The target was an EfeO-type cupredoxin-like domain-containing protein from Sphingomonas.

Target sequence: MGALLSAGFVSPAAAATRTVVIDQMKYAPVPPLKVGDVVTFVNKDLFRHTVTASNNSFNLDLMPGATGRLHINSAGHAAFYCKYHPGMRGTMDAK

Starting minibinder: MLREGLSPREYREARREFARKVERTVRYVEERGGESDIRDVEDLLENPEEYFEGFLERFLRER

In silico complex, binder last:
């Protein structure tokens, strides 16, 4: 009789990676985040874009086709925008 | 221009997708664009093949 200790190892939740596409002069909506998550921004647009925090706490500068990662280190709300296209704005929320 | 492993049909699809993206971008910028948005569209329209080359490279990577 093979006793598998079954069971799903209940791991501590691994950090999740969330992908946010930038295209058509817009950021896709950022899904709800948790501390420890990584957000990967993928610039699929034809132009250079940034992901710049309104409070200057982060800045990703992304050529067309580039990716950048943002580690979520604290809970809270963050607004961000593109330096080259100030009307491009987004938000993210982490708990 | 055709690359190894890219069919003529895939090339035409890439051309059509690029054209649609350009058209949507121009329309968006005409409706909402600021000065820097307009400059970007002008550069795109003046240099379409350079933008298409970058687009095609990414298109092939993602298929």

All structures and binding effects described here were predicted by computation, and none was measured.

The first mutant, Lys21Gln+Asp40Glu, was compared with the starting design as the baseline. In binder helix 1, Lys21 formed a salt bridge with target Asp23 and leaned on target Leu46. In helix 2, Asp40 lay against target Phe47 and hydrogen-bonded to target His85. Predicted affinity was lower, and the binder could not be placed reliably. Glutamine removed the bridge's positive charge, while the longer glutamate may have overshot the histidine.

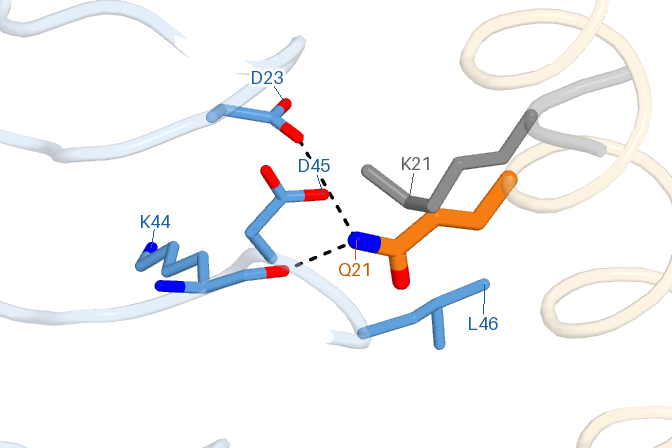
Lys21Gln is shown with the old side chain in gray, the new one in orange, and target Asp23, Lys44, Asp45 and Leu46 in blue. Dashes in these pictures mark polar contacts in a single prediction; the text follows the consensus of the predictions, so the two can differ.

Tyr28Phe+Tyr51His replaced a helix 1 tyrosine resting on target Met25 and a helix 3 tyrosine covering target Leu46 and Phe47. This mutant was inferior by the score and had no dependable bound structure. Histidine, smaller and more polar, perhaps covered the hydrophobic pair poorly.

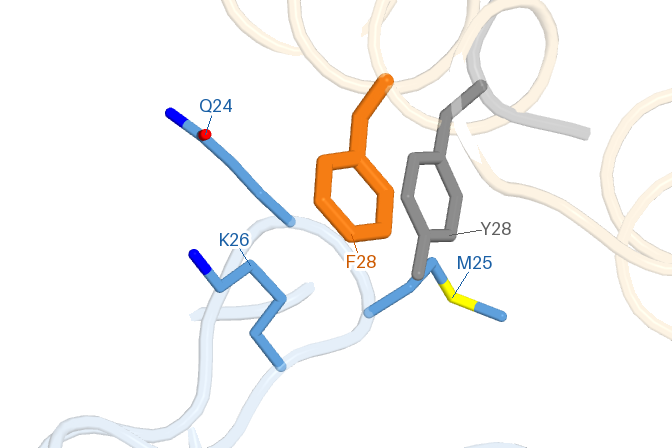
Tyr28Phe appears with target Gln24, Met25 and Lys26.

In Arg24Asn+Leu44Phe, the helix 1 arginine had touched target Gln24, and the helix 2 leucine had sat against target Leu46 and Phe47. Predicted affinity came out lower, with the placement uncertain. Asparagine may have been too short, or phenylalanine too bulky.

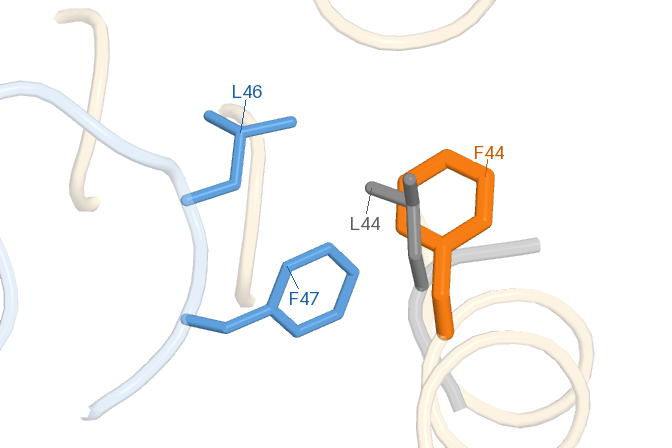
Leu44Phe is drawn with target Leu46 and Phe47.

Lys21Arg+Tyr51Lys changed the salt-bridge partner of target Asp23 and the ring over target Leu46 and Phe47. It was far inferior by the score, and no convincing complex emerged. Arginine kept the charge, so the lysine beside hydrophobic groups was a plausible culprit, though neither change was tested alone.

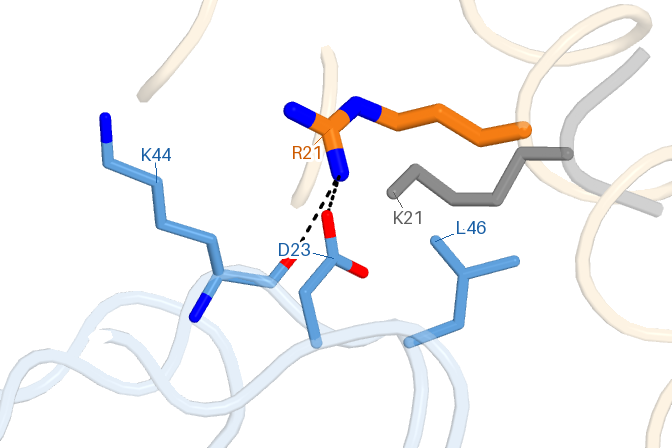
Lys21Arg is shown with target Asp23, Lys44 and Leu46.

Lys21Ile+Asp37Leu put hydrophobic side chains in place of the same lysine and a helix 2 aspartate that touched target Met25. Predicted affinity was much lower. The new contacts were unclear, but isoleucine could not pair with target Asp23, which probably contributed.

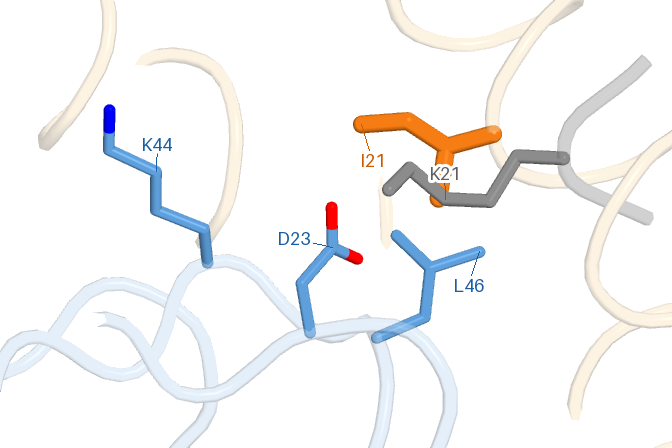
Lys21Ile appears with target Asp23, Lys44 and Leu46.

Arg32Gly+Gly34Glu altered the binder loop between helices 1 and 2, where neither residue had a consistent target contact. Predicted affinity was higher, and this became the baseline. Gly32 still had no regular partner, while Glu34 grazed target Pro86 and Gly87. Such light contact explained little, though moving the flexible glycine may have reshaped the loop.

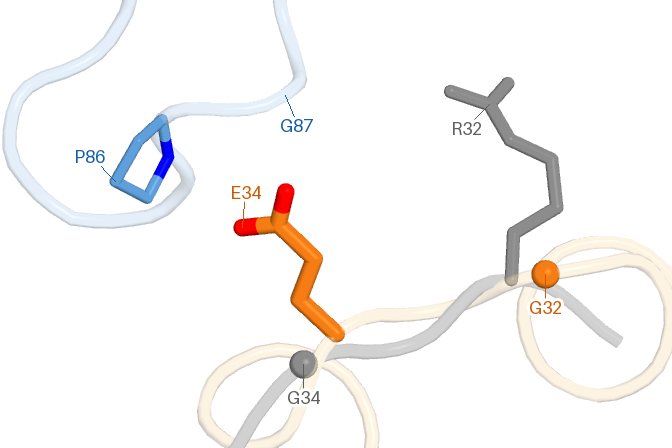
Arg32Gly+Gly34Glu is drawn with target Pro86 and Gly87.

Leu44Ile+Arg61Lys exchanged the leucine against target Leu46 and Phe47 and a helix 3 arginine that brushed target Gly65. By the score it was far inferior, with no reliable docking. Isoleucine branches closer to the backbone than leucine, so shape may have mattered as well as hydrophobicity.

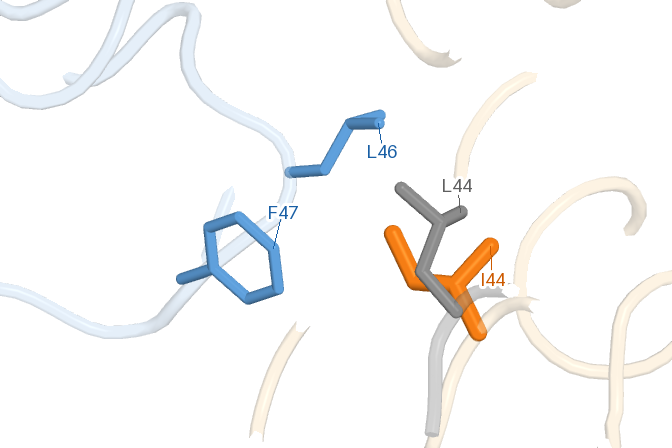
Leu44Ile is shown with target Leu46 and Phe47.

Both changes in Tyr51Trp+Arg58Gln lay in helix 3, where the tyrosine met target Leu46 and Phe47 and the arginine ran along target Pro64 and Gly65. Predicted affinity was much lower, and the binding arrangement was unresolved. Tryptophan may have crowded its neighbors, while glutamine offered less reach.

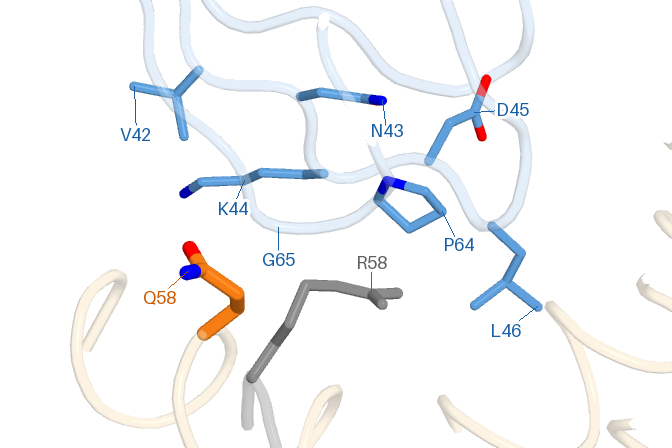
Arg58Gln appears with target Val42 through Leu46, Pro64 and Gly65.

Tyr28Glu+Arg58His replaced the ring on target Met25 and the arginine along target Pro64 and Gly65. The pair proved inferior by the score. Yet Glu28 formed a salt bridge with target Lys26, and His58 kept both neighbors while hydrogen-bonding to the target Pro64 backbone. Polar bonds compete with water, and these perhaps failed to repay the lost methionine contact.

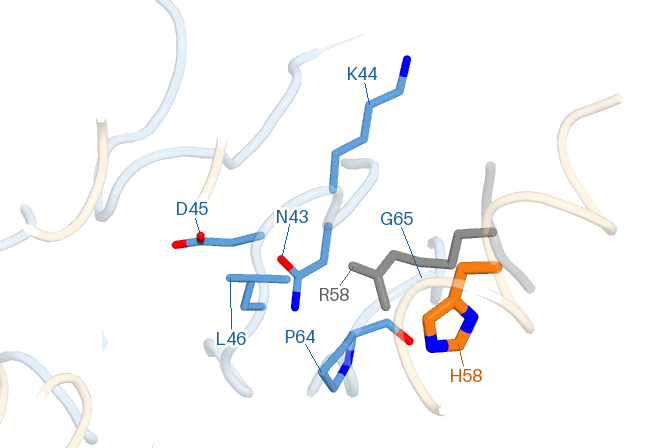
Arg58His is drawn with target Asn43 through Leu46, Pro64 and Gly65.

In Ser36Ala+Glu62Asp, the helix 2 serine had hydrogen-bonded to the backbone of target Tyr84, and the helix 3 glutamate had just reached target Lys44. Superior by the score, this mutant became the baseline. Ala36 only skimmed target Tyr84 and Asp62 had no lasting contact, but binder Arg61 gained a hydrogen bond to the target Gly65 backbone. That bond, or alanine's preference for helices, may have outweighed the serine's loss.

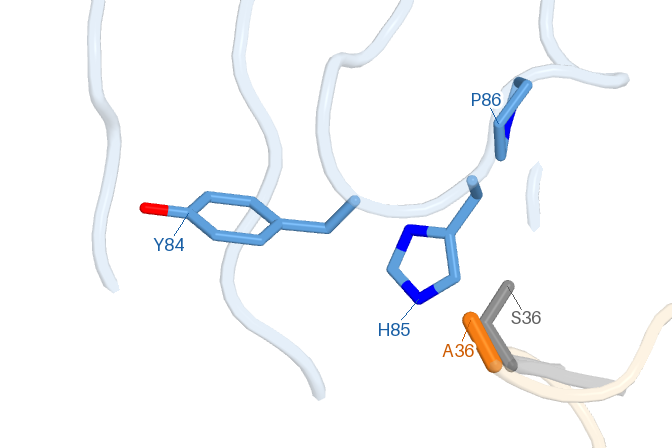
Ser36Ala is shown with target Tyr84, His85 and Pro86.

Lys21Trp+Leu44Val changed the lysine, which now engaged the target's Lys44 backbone as well as its Asp23 and Leu46, and the leucine against target Leu46 and Phe47. Predicted affinity was far lower, without a trustworthy complex. Losing the charge and shortening the leucine could each have been costly.

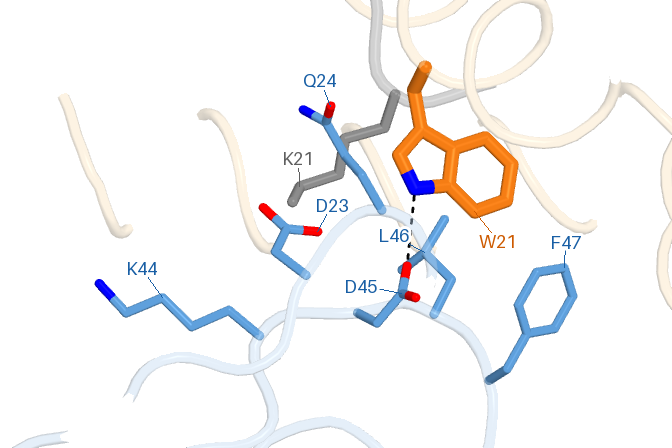
Lys21Trp appears with target Asp23, Gln24 and Lys44 through Phe47.

Phe18Trp+Asp40Ile enlarged a helix 1 ring on target Leu46 and replaced the aspartate that met target Phe47 and His85. The result was far inferior by the score, and its orientation was uncertain. Isoleucine's inability to hydrogen-bond with the histidine was one likely cause, and tryptophan's bulk another.

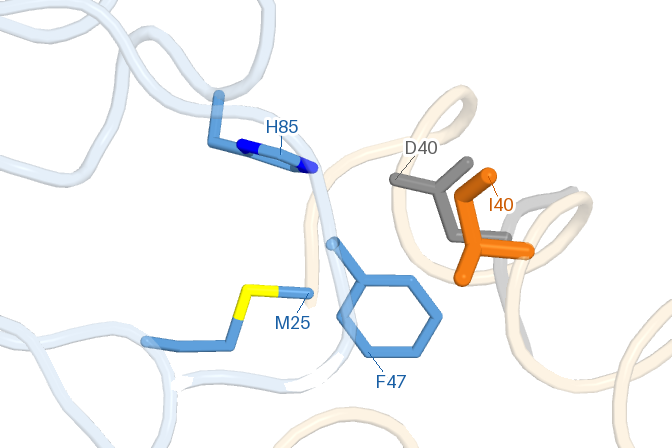
Asp40Ile is overlaid on the earlier design's pose with target Met25, Phe47 and His85.

Phe55Tyr+Arg61Ile, in helix 3, altered a ring touching target Leu46 and the arginine bonded to target Gly65. Much lower predicted affinity followed, with no well-defined binding mode. The added hydroxyl may have suited the target leucine poorly, and isoleucine's side chain could not donate a hydrogen bond.

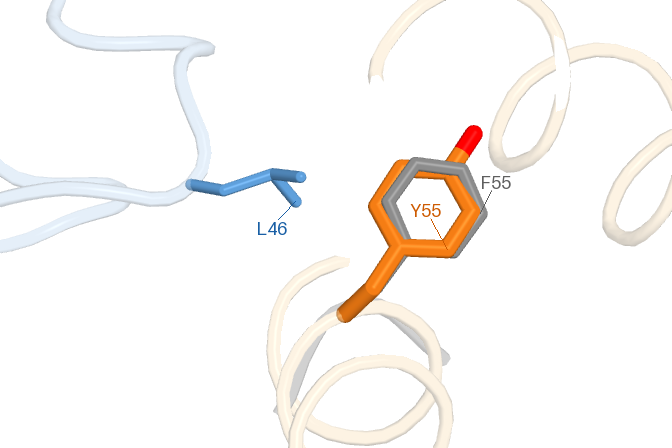
Phe55Tyr is drawn with target Leu46.

Arg24Gln+Tyr51Phe swapped the arginine beside target Gln24 and removed the hydroxyl from the ring over target Leu46 and Phe47. Predicted affinity was lower. Binder Gln24 hydrogen-bonded to target Gln24, but Phe51 retained only target Phe47. The new bond apparently did not make up for what the pair removed.

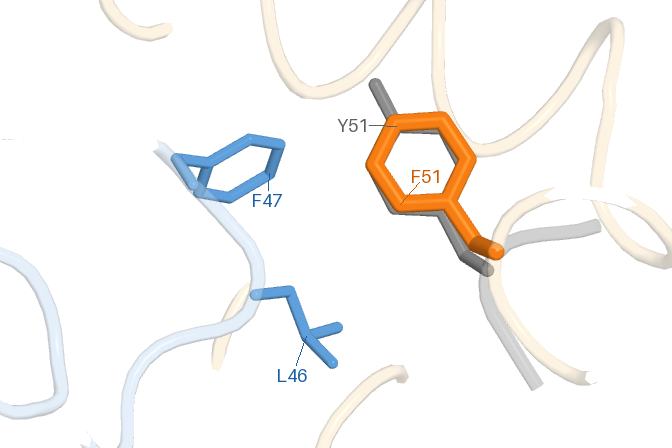
Tyr51Phe is shown with target Leu46 and Phe47.

Tyr28Val+Asp37Ala shrank the tyrosine on target Met25 and an aspartate that by now only brushed target Met25 and His85. Predicted affinity was much higher, making this the baseline. Val28 grazed target Gln24, and Ala37 settled against target Met25. Binder Glu34 now pressed on target His85 and Pro86 and hydrogen-bonded to the target Gly87 backbone, although binder Phe55 loosened from target Leu46. Less bulk and charge near the methionine plausibly let the loop seat better, but the credit belonged to the pair.

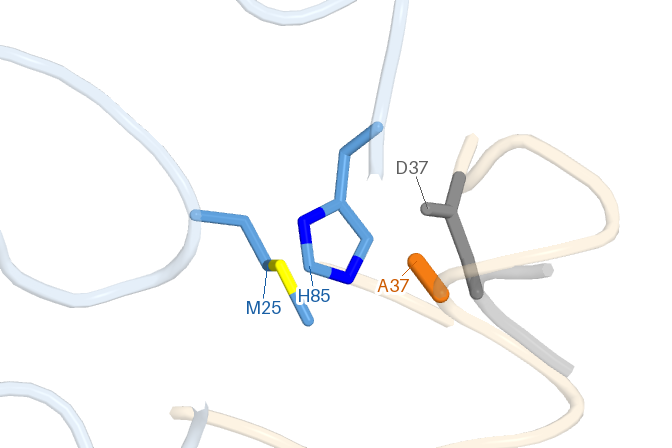
Asp37Ala appears with target Met25 and His85.

Phe18Leu+Glu34His replaced the ring on target Leu46 and the loop glutamate engaging target His85 through Gly87. It was far inferior by the score. Leu18 still met target Leu46, while His34 lay on target Pro86 and Gly87 and hydrogen-bonded to the proline's backbone. The lost target His85 contact and Gly87 bond may have mattered, as may the smaller side chain at position 18.

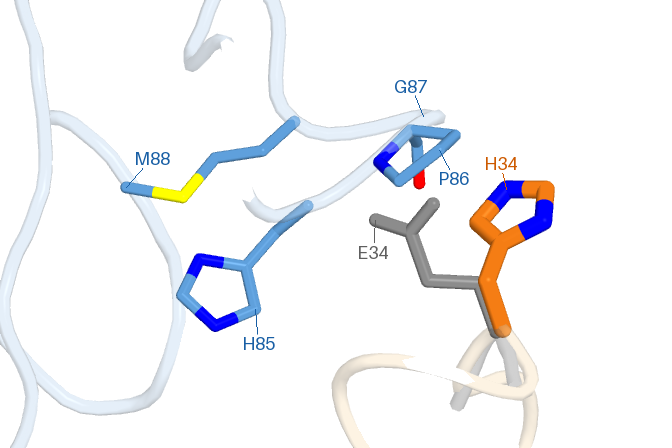
Glu34His is drawn with target His85, Pro86, Gly87 and Met88.

Met1Pro+Arg58Ala changed the binder's first residue, which had no regular target partner, and the arginine along target Pro64 and Gly65. Predicted affinity ended up lower. Ala58 only just reached target Gly65, a loss that probably outweighed the contacts gained by binder Val41 with target Phe47 and binder Phe55 with target Leu46.

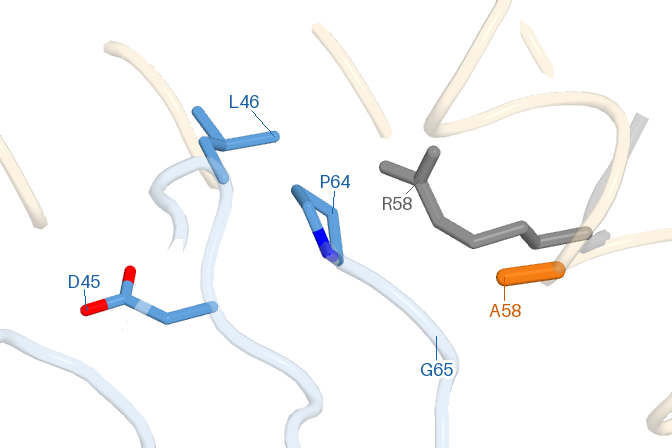
Arg58Ala is shown with target Asp45, Leu46, Pro64 and Gly65.

Tyr51Leu+Phe55Arg removed two helix 3 rings, the first now resting on target Phe47 and the second skimming target Leu46. By the score, the mutant was far inferior. Leu51 lost consistent contact, and binder Arg61 lost its bond to target Gly65. Those losses seemingly exceeded the gains: Arg55 lay on target Leu46 and hydrogen-bonded to its backbone, binder Val22 and Thr25 met the same leucine, and binder Val41 met target Phe47.

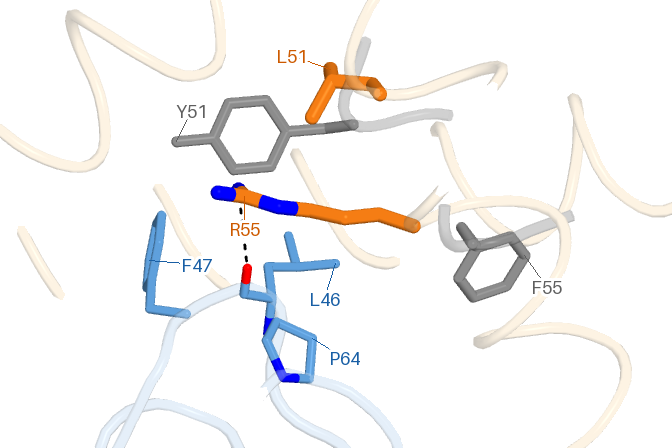
Tyr51Leu+Phe55Arg appears with target Leu46, Phe47 and Pro64.

Phe18Met+Ala36Leu exchanged the ring on target Leu46 and the alanine brushing target Tyr84 and His85. Predicted affinity was much lower. Both new residues kept those contacts, while binder Glu34 slipped off target His85. The contacts hardly explained so large a drop, though flexible methionine may have been a poor substitute for a rigid ring.

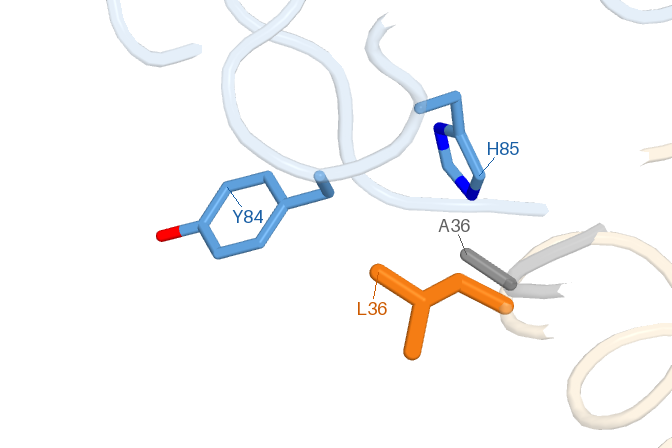
Ala36Leu is drawn with target Tyr84 and His85.

The best design overall carried Tyr28Val+Arg32Gly+Gly34Glu+Ser36Ala+Asp37Ala+Glu62Asp, and its predicted affinity was far higher than that of the start.

Final minibinder: MLREGLSPREYREARREFARKVERTVRVVEEGGEEAAIRDVEDLLENPEEYFEGFLERFLRDR

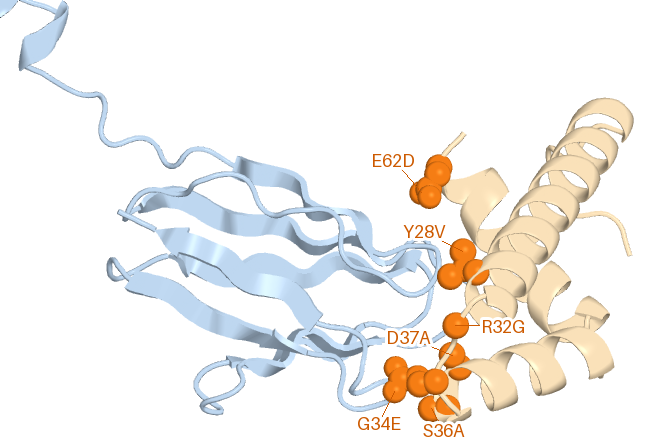
The final complex shows the target in pale blue and the binder in pale orange, with side chains that differ from the start as orange spheres.

The predictions favored a binder that surrounded target Leu46 and Phe47 with aromatic Phe18 and Tyr51, aliphatic Leu44 and small Thr25. Around that patch, they favored positive Lys21 opposite target Asp23, short, acidic Asp40 at target His85, and Glu34 reaching target His85 through Gly87. Long arginines served the edges, with Arg24 on target Gln24, Arg58 along target Pro64 and Gly65, and Arg61 bonded to that glycine's backbone. Small, nonpolar side chains were preferred at binder positions 28, 36 and 37.

Because every change came in a pair, these preferences remained inferences. On that evidence, the predictions argued against removing the charge at binder position 21, reshaping the hydrophobic side chains around target Leu46 and Phe47, or giving up established packing just to add a polar bond.